Biochemist: The target is bacterial 6-carboxy-5,6,7,8-tetrahydropterin synthase: MFRITKQFHFSASHQLLRLADDHPCKRLHGHNYIVEIELAADALDENGFVRDYHDLAAFQRYVDETLDHRHLNDVFGHDAVTAEWLAKHFFDWCRERLPETSCVRVSETPKTWAEYRP

The starting design is a 70-residue minibinder: GPDADGREYFAVVEKEGDRYMVHLFADDDPDTVQLELPFDSEAEGRRFIRENASDLKAAADRLARERGLL

The two are predicted to dock like this:
């Protein structure tokens, strides 16, 4: 099985308003998010690719136009926009467009990652 | 890169009533809003952030002073 990855970055804020009032994440806070999209295939295409990296340009546009410098509660319309939730959301978004989509990973801090792999 | 104070900053735009607020955060203290600036639209707020990315804190402070917010 062949795998390729590409990382994308955006800055956003959120509030996890379902948490207890004294929980730090209930307050407005921001992150420099990293999103890693993984594509996989059992065979390479006629050009030797799993998928041309250029085909991820639509995801780049989605991130830049919809998420970057915005408040995620407003973007998604709910108060539980966690890294785990985003990983699944980005997986579903990519899978509808790129059938090779096998995994999405989301980082809110340099040392922590959430993963969605069905 | 870092601003003149040696810290890195980023910002986001949040809709608050009829206004769009740019919230400035330091990378090393993302739980604390460092500064808030009102804009008439989200596009204006996001443009300000992108156009001033290399010196974001200094640009935000300057604009806040021009508007009498500091």
């Amino acid at each position: 099985m062949f795998r390729i990855t590409k990382q994308f970055h955006f800055s956003a804020s959120h509030q996890l308003l379902r948490l207890a009032d004294d929980h730090p994440c209930k307050r407005l806070h921001g992150h420099n998010y990293i999103v890693e999209i993984e594509l996989a295939a059992d065979a390479l295409d006629e050009n030797g690719f799993v998928r041309d990296y250029h085909d991820l340009a639509a995801f780049q546009r989605y991130v830049d136009e919809t998420l970057d410098h915005r408040h995620l509660n407003d973007v998604f319309g709910h108060d539980a926009v966690t890294a785990e939730w985003l990983a699944k959301h980005f997986f579903d978004w990519c899978r509808e467009r790129l059938p090779e989509t096998s995994c999405v990973r989301v980082s809110e801090t340099p040392k922590t990652w959430a993963e969605y792999r069905p | 890169g870092p601003d003149a104070d040696g810290r890195e900053y980023f910002a986001v735009v949040e809709k608050e009533g009829d206004r769009y607020m740019v919230h400035l955060f330091a990378d090393d203290d993302p739980d604390t809003v460092q500064l808030e600036l009102p804009f008439d639209s989200e596009a204006e707020g996001r443009r300000f952030i992108r156009e001033n990315a290399s010196d974001l804190k200094a640009a935000a402070d300057r604009l806040a002073r021009e508007r009498g917010l500091l």

How does it sit?

Structural biologist: The complexes are computer models, and every binding outcome is predicted from them, not measured. The binder's first strand makes backbone hydrogen bonds to target His69, while its Phe10 lies against target Ser11, Gly30, His31 and Asn32. The second strand covers target Leu28 through Gly30. From the binder's helix, Glu42, Arg46, Ile49 and Arg50 reach the target stretch between Asp64 and Arg70.

Biochemist: What does p.Pro2Arg do to the binder?

Structural biologist: Pro2 is a loop residue with no lasting target contact. The design ranks better and becomes the current lead. Arg2 makes no lasting contact either, so there is no direct explanation, although binder Val13 and Arg46 gain hydrogen bonds to the target backbone at His71 and Glu65, respectively.

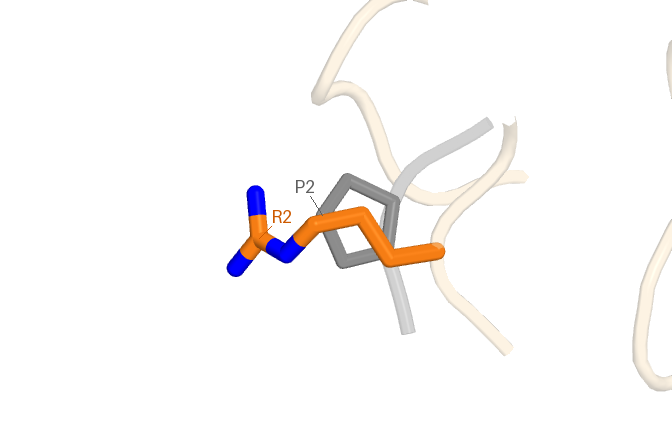
The p.Pro2Arg site, with the old side chain gray and the new one orange; target residues, otherwise blue, are too distant to appear. These views use one predicted model apiece and draw its polar contacts as dashes; the description keeps to bonds found in a majority of the models.

Biochemist: And p.His23Tyr?

Structural biologist: His23, on the second strand, rests against target Leu28. This design ranks worse, so histidine stays. Tyrosine still meets Leu28, but the newly gained bonds to target His71 and Glu65 disappear, perhaps because the larger ring shifts the binder.

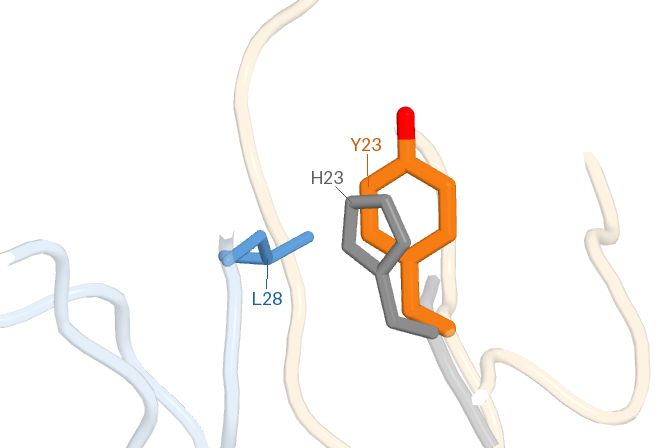
The p.His23Tyr replacement beside target Leu28.

Biochemist: What about p.Phe10Tyr + p.Asp27Val + p.Ile49Leu?

Structural biologist: Phe10 covers the patch around target His31, loop residue Asp27 hydrogen-bonds to target Asn32, and Ile49 leans on target His69. Together the replacements rank far worse. The binder has no reliable placement, so new contacts cannot be read. Valine cannot make aspartate's side-chain hydrogen bond, but any of the three could be responsible.

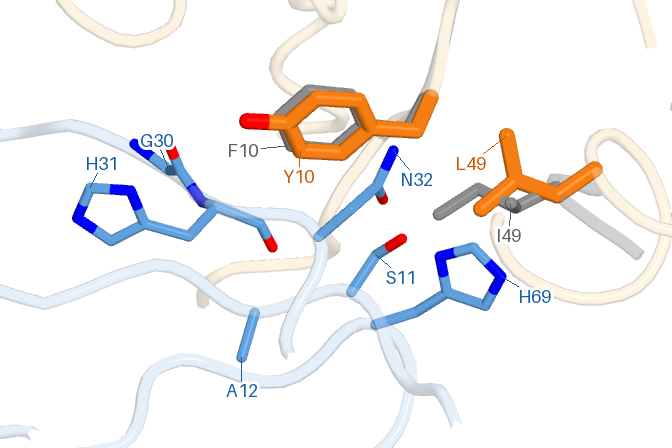
The p.Phe10Tyr + p.Ile49Leu sites with target Ser11, Gly30, His31, Asn32 and His69.

Biochemist: How does p.Phe10Asn + p.Ala11Asn + p.Val12Leu fare?

Structural biologist: All lie on the first strand. Next to Phe10 and its patch, Ala11 bonds through its backbone to target His69, and Val12 nestles among target Ala12, Ser13, His69 and Arg70. The result ranks far worse, and its position on the target is uncertain. Losing the ring while enlarging both neighbors plausibly spoils the strand's fit.

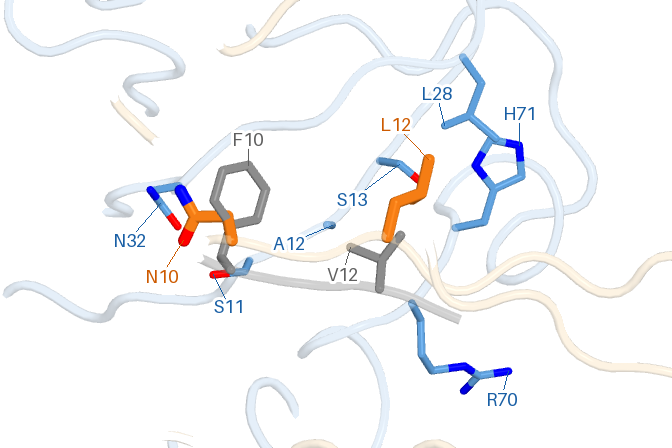
An overlay of p.Phe10Asn + p.Val12Leu on the earlier pose, with target Ser11, Ala12, Ser13, Asn32 and Arg70.

Biochemist: What happens with p.Phe25Arg + p.Arg46Met + p.Arg50Gln?

Structural biologist: Phe25, on the second strand, covers target His29 and Gly30. Arg46 lies along target Arg70 and bonds to the target backbone at Asp64, Glu65 and Asp68. Arg50 bonds to that Asp64 backbone and forms a salt bridge with Asp68. This combination ranks far worse, with no dependable arrangement. Removing the arginines' hydrogen-bond donors may matter, as may losing the ring.

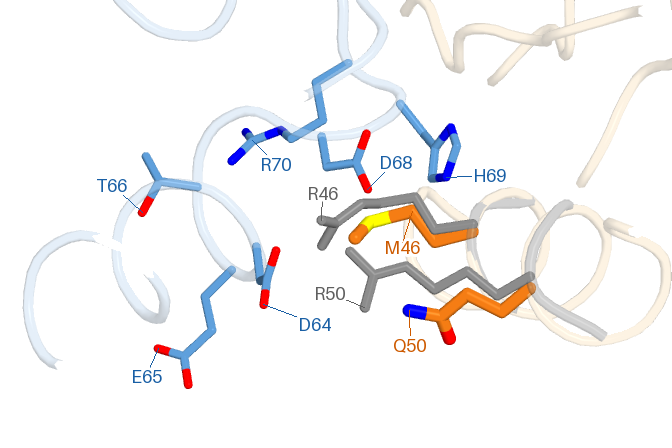
An overlay of p.Arg46Met + p.Arg50Gln on the earlier pose, with target Asp64, Glu65, Asp68 and Arg70.

Biochemist: And p.Ala11Asp + p.Phe25Leu + p.Arg46Ile?

Structural biologist: Ala11 bonds to target His69, Phe25 covers target His29 and Gly30, and Arg46 reaches the target backbone. The design ranks far worse, and the model cannot place it with confidence. Short, nonpolar isoleucine cannot reproduce arginine's hydrogen bonds, a possible cause that is inseparable from the other replacements.

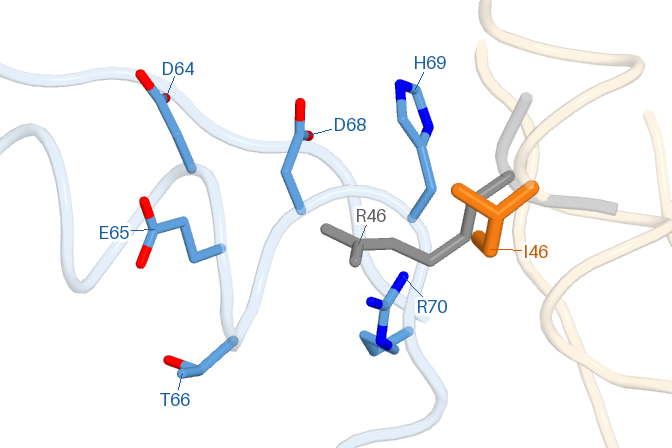
The p.Arg46Ile site with target Asp64, Glu65, Asp68 and Arg70.

Biochemist: What comes of p.Asp31Glu + p.Glu42Asp + p.Arg50Tyr?

Structural biologist: Loop residue Asp31 grazes target Arg27 and His29, Glu42 lies against target Arg70 in a salt bridge, and Arg50 engages target Asp64 and Asp68. The ranking is about level, so the current lead stays. Glu31 remains peripheral, and Asp42 keeps the salt bridge without the packing. Tyr50 hydrogen-bonds to target Asp68 and rests on His69, which may offset what is lost.

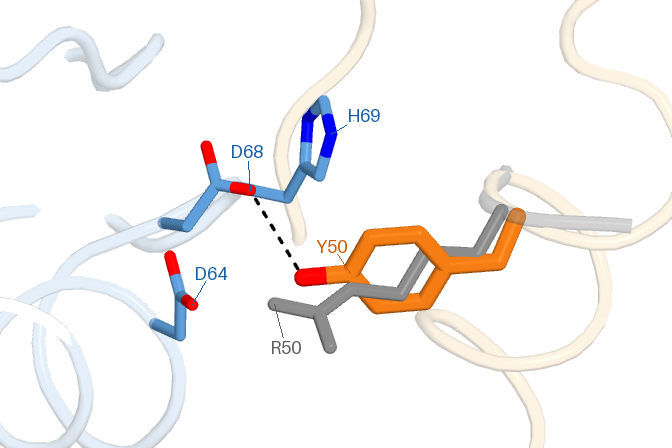
The p.Arg50Tyr site with target Asp64, Asp68 and His69.

Biochemist: What about p.Phe10Leu?

Structural biologist: Phe10 spans target Ser11, Gly30, His31 and Asn32. With this replacement alone, the design ranks far worse and has no trustworthy placement. Leucine is also hydrophobic, so the patch probably needs the ring's broad, flat shape.

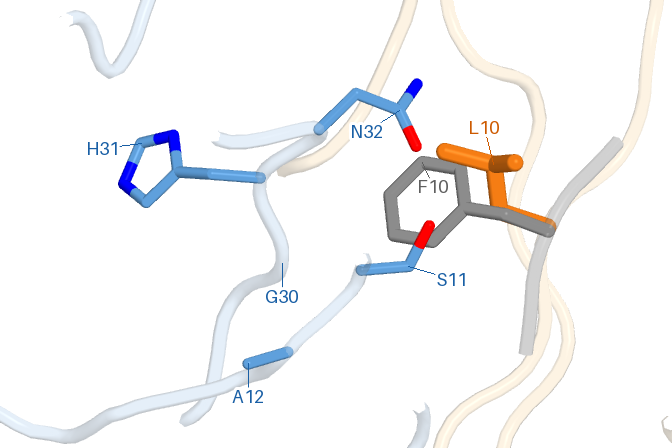
An overlay of p.Phe10Leu on the earlier pose, with target Ser11, Gly30, His31 and Asn32.

Biochemist: How about p.Ala11Ser + p.Val13Trp + p.Val33Met?

Structural biologist: Ala11 and Val13 bond through their backbones to target His69, Val13 also to His71, and loop residue Val33 brushes target Leu28. This set ranks far worse. The His69 bonds survive, Trp13 presses on that histidine, and Met33 stays marginal. However, the His71 bond goes, as do binder Arg46's bonds to target Asp64 and Glu65. Added bulk may be displacing the helix.

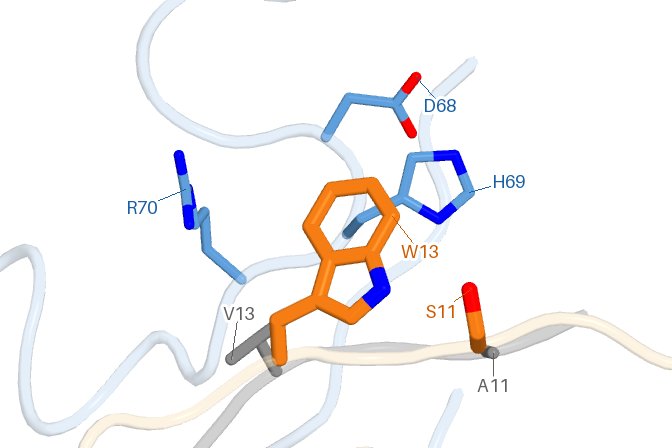
The p.Ala11Ser + p.Val13Trp sites with target Asp68, His69 and Arg70.

Biochemist: And p.Phe10Trp + p.Phe25Trp + p.Arg50Thr?

Structural biologist: Both phenylalanines touch the target strand around Gly30, while Arg50 reaches target Asp64 and Asp68. The design ranks far worse, with no convincing docking. Larger rings could crowd that strand, and threonine gives up the salt bridge, but neither effect is isolated.

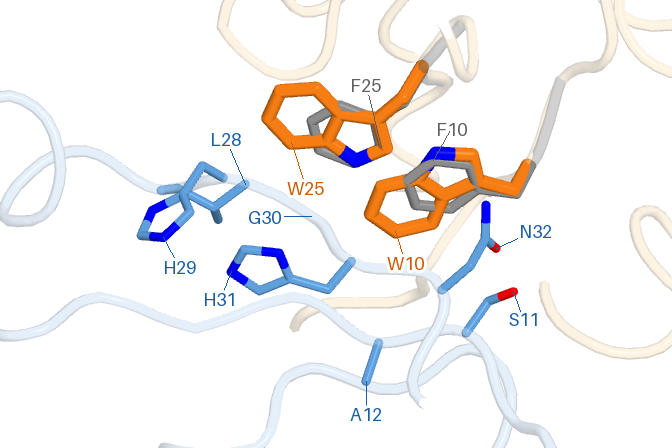
An overlay of p.Phe10Trp + p.Phe25Trp on the earlier pose, with target Ser11 and Leu28 through Asn32.

Biochemist: What does p.Glu14Lys do?

Structural biologist: Glu14, on the first strand, touches target Leu28 and His71. Lysine ranks better and joins Arg2 in the current lead. It touches the same residues, so charge is a plausible explanation: target Asp74 lies near Glu14 in some models, including the starting one, and should favor a positive neighbor.

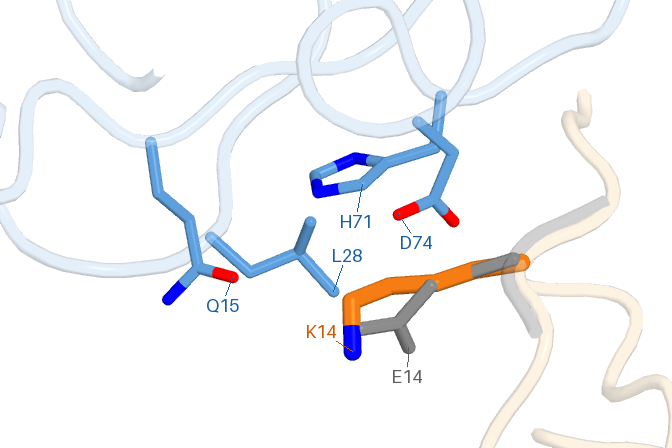
The p.Glu14Lys replacement among target Gln15, Leu28, His71 and Asp74.

Biochemist: How does p.Val13Ser + p.His23Ile + p.Asp29Glu fare?

Structural biologist: Val13 pairs with the backbone of target His69, His23 meets target Leu28, and loop residue Asp29 has no consistent partner. The design ranks better, and all three enter the current lead. Ser13 keeps the backbone bond, Ile23 meets Leu28, and Glu29 stays free. Binder Phe25 trades target Gly30 for Ser13 and Leu28. A snugger hydrophobic cluster around Leu28 may help, though no single replacement can take credit.

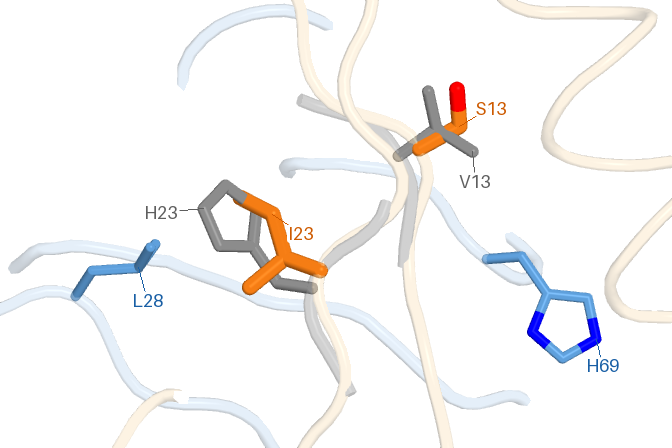
The p.Val13Ser + p.His23Ile sites with target Leu28 and His69.

Biochemist: What about p.Phe10His + p.Lys14Asp + p.Arg50Met?

Structural biologist: Phe10 occupies its usual patch, Lys14 touches target Leu28 and His71, and Arg50 bonds to the backbone of target Asp64. These rank far worse together. His10 keeps the patch and even adds hydrogen bonds to the target backbone at Gly30 and His31. But Asp14 leaves Leu28 and puts negative charge near target Asp74, while Met50 only skims target His69. Repulsion, the lost arginine bond and a more polar ring could each contribute.

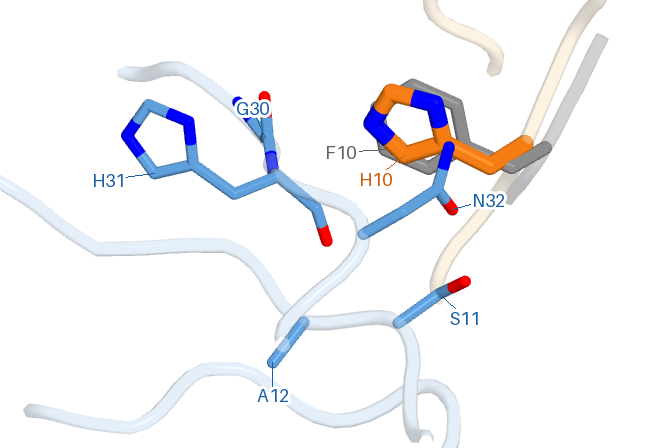
The p.Phe10His site with target Ser11, Gly30, His31 and Asn32.

Biochemist: And p.Phe10Trp + p.Lys14Ser + p.Ile23Gln?

Structural biologist: Phe10 sits by target His31, Lys14 and Ile23 share target Leu28, and Lys14 also meets target His71. The design ranks far worse. Trp10 retains phenylalanine's partners, but Ser14 and Gln23 make only glancing contact. Thinner packing around Leu28 may be the cost, though tryptophan's bulk cannot be excluded.

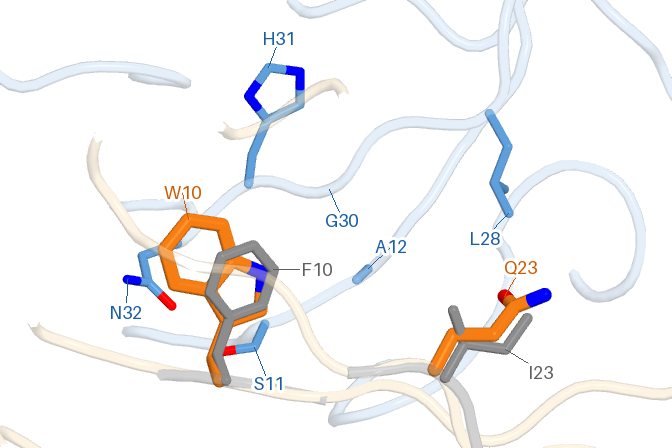
The p.Phe10Trp + p.Ile23Gln sites with target Ser11, Leu28, Gly30, His31 and Asn32.

Biochemist: What happens with p.Ala11Glu?

Structural biologist: Ala11 engages target His69 through its backbone. Glutamate here ranks far worse. It keeps that bond and adds packing and hydrogen bonding to His69, yet binder Lys14 and Phe25 leave target Leu28, and binder Glu42 no longer lies against target Arg70. The longer, charged side chain seems to shift the interface at a cost that new contacts do not repay.

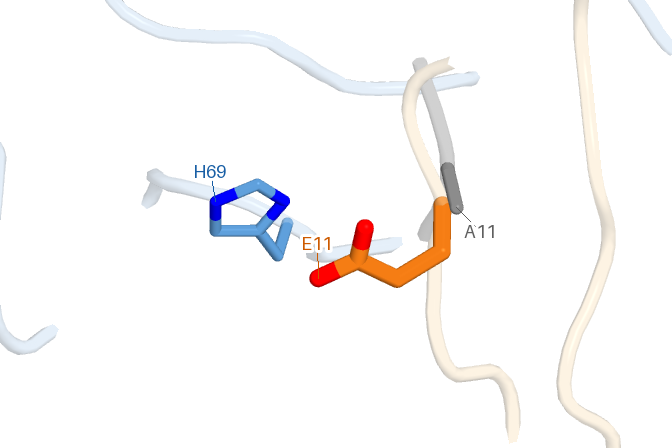
The p.Ala11Glu replacement beside target His69.

Biochemist: And p.Ile49Leu?

Structural biologist: Ile49 leans from the helix onto target His69. The design ranks worse, leaving the current lead in place. Leucine still touches His69, and binder Arg46 gains a bond to that residue's backbone, but loses those to target Asp64 and Glu65 and sits near the like charge of target Arg70. Isoleucine's branching may position the helix more suitably.

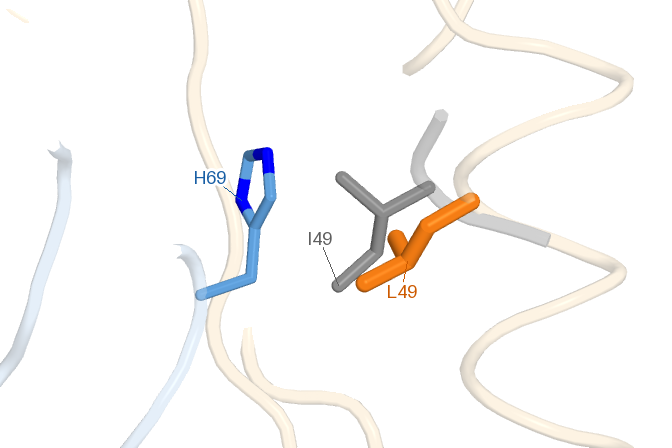
The p.Ile49Leu replacement beside target His69.

Biochemist: Which design is best overall?

Structural biologist: The one carrying p.Pro2Arg + p.Val13Ser + p.Glu14Lys + p.His23Ile + p.Asp29Glu: GRDADGREYFAVSKKEGDRYMVILFADDEPDTVQLELPFDSEAEGRRFIRENASDLKAAADRLARERGLL

It ranks far better than the start. Its interface is confidently predicted and includes a salt bridge from binder Asp31 to target Arg27.

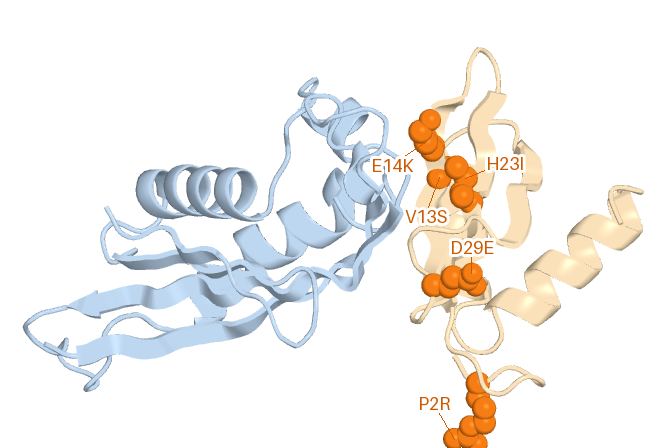
The whole final complex, with the target pale blue, the binder pale orange and side chains that differ from the start as orange spheres.

Biochemist: So what does this target want from a binder?

Structural biologist: The predictions favor a strand whose backbone pairs with target His69, carrying phenylalanine at position 10, small alanine at 11 and lysine rather than an acid at 14, near target Asp74. On the helix they prefer isoleucine to leucine at 49. Single replacements support each of these side chains, and also Arg2, whose benefit is unexplained.

With less certainty, they favor compact Val12 in the strand, hydrophobic Ile23 and Phe25 around target Leu28, an acid at 42 facing target Arg70, and Arg46 donating hydrogen bonds to the target backbone. Position 50 appears to accept a long hydrogen-bond donor, either arginine or tyrosine.

They disfavor giving up Phe10, putting tyrosine at 23 and crowding target His69 with larger side chains, where added local contacts come with losses elsewhere in the interface.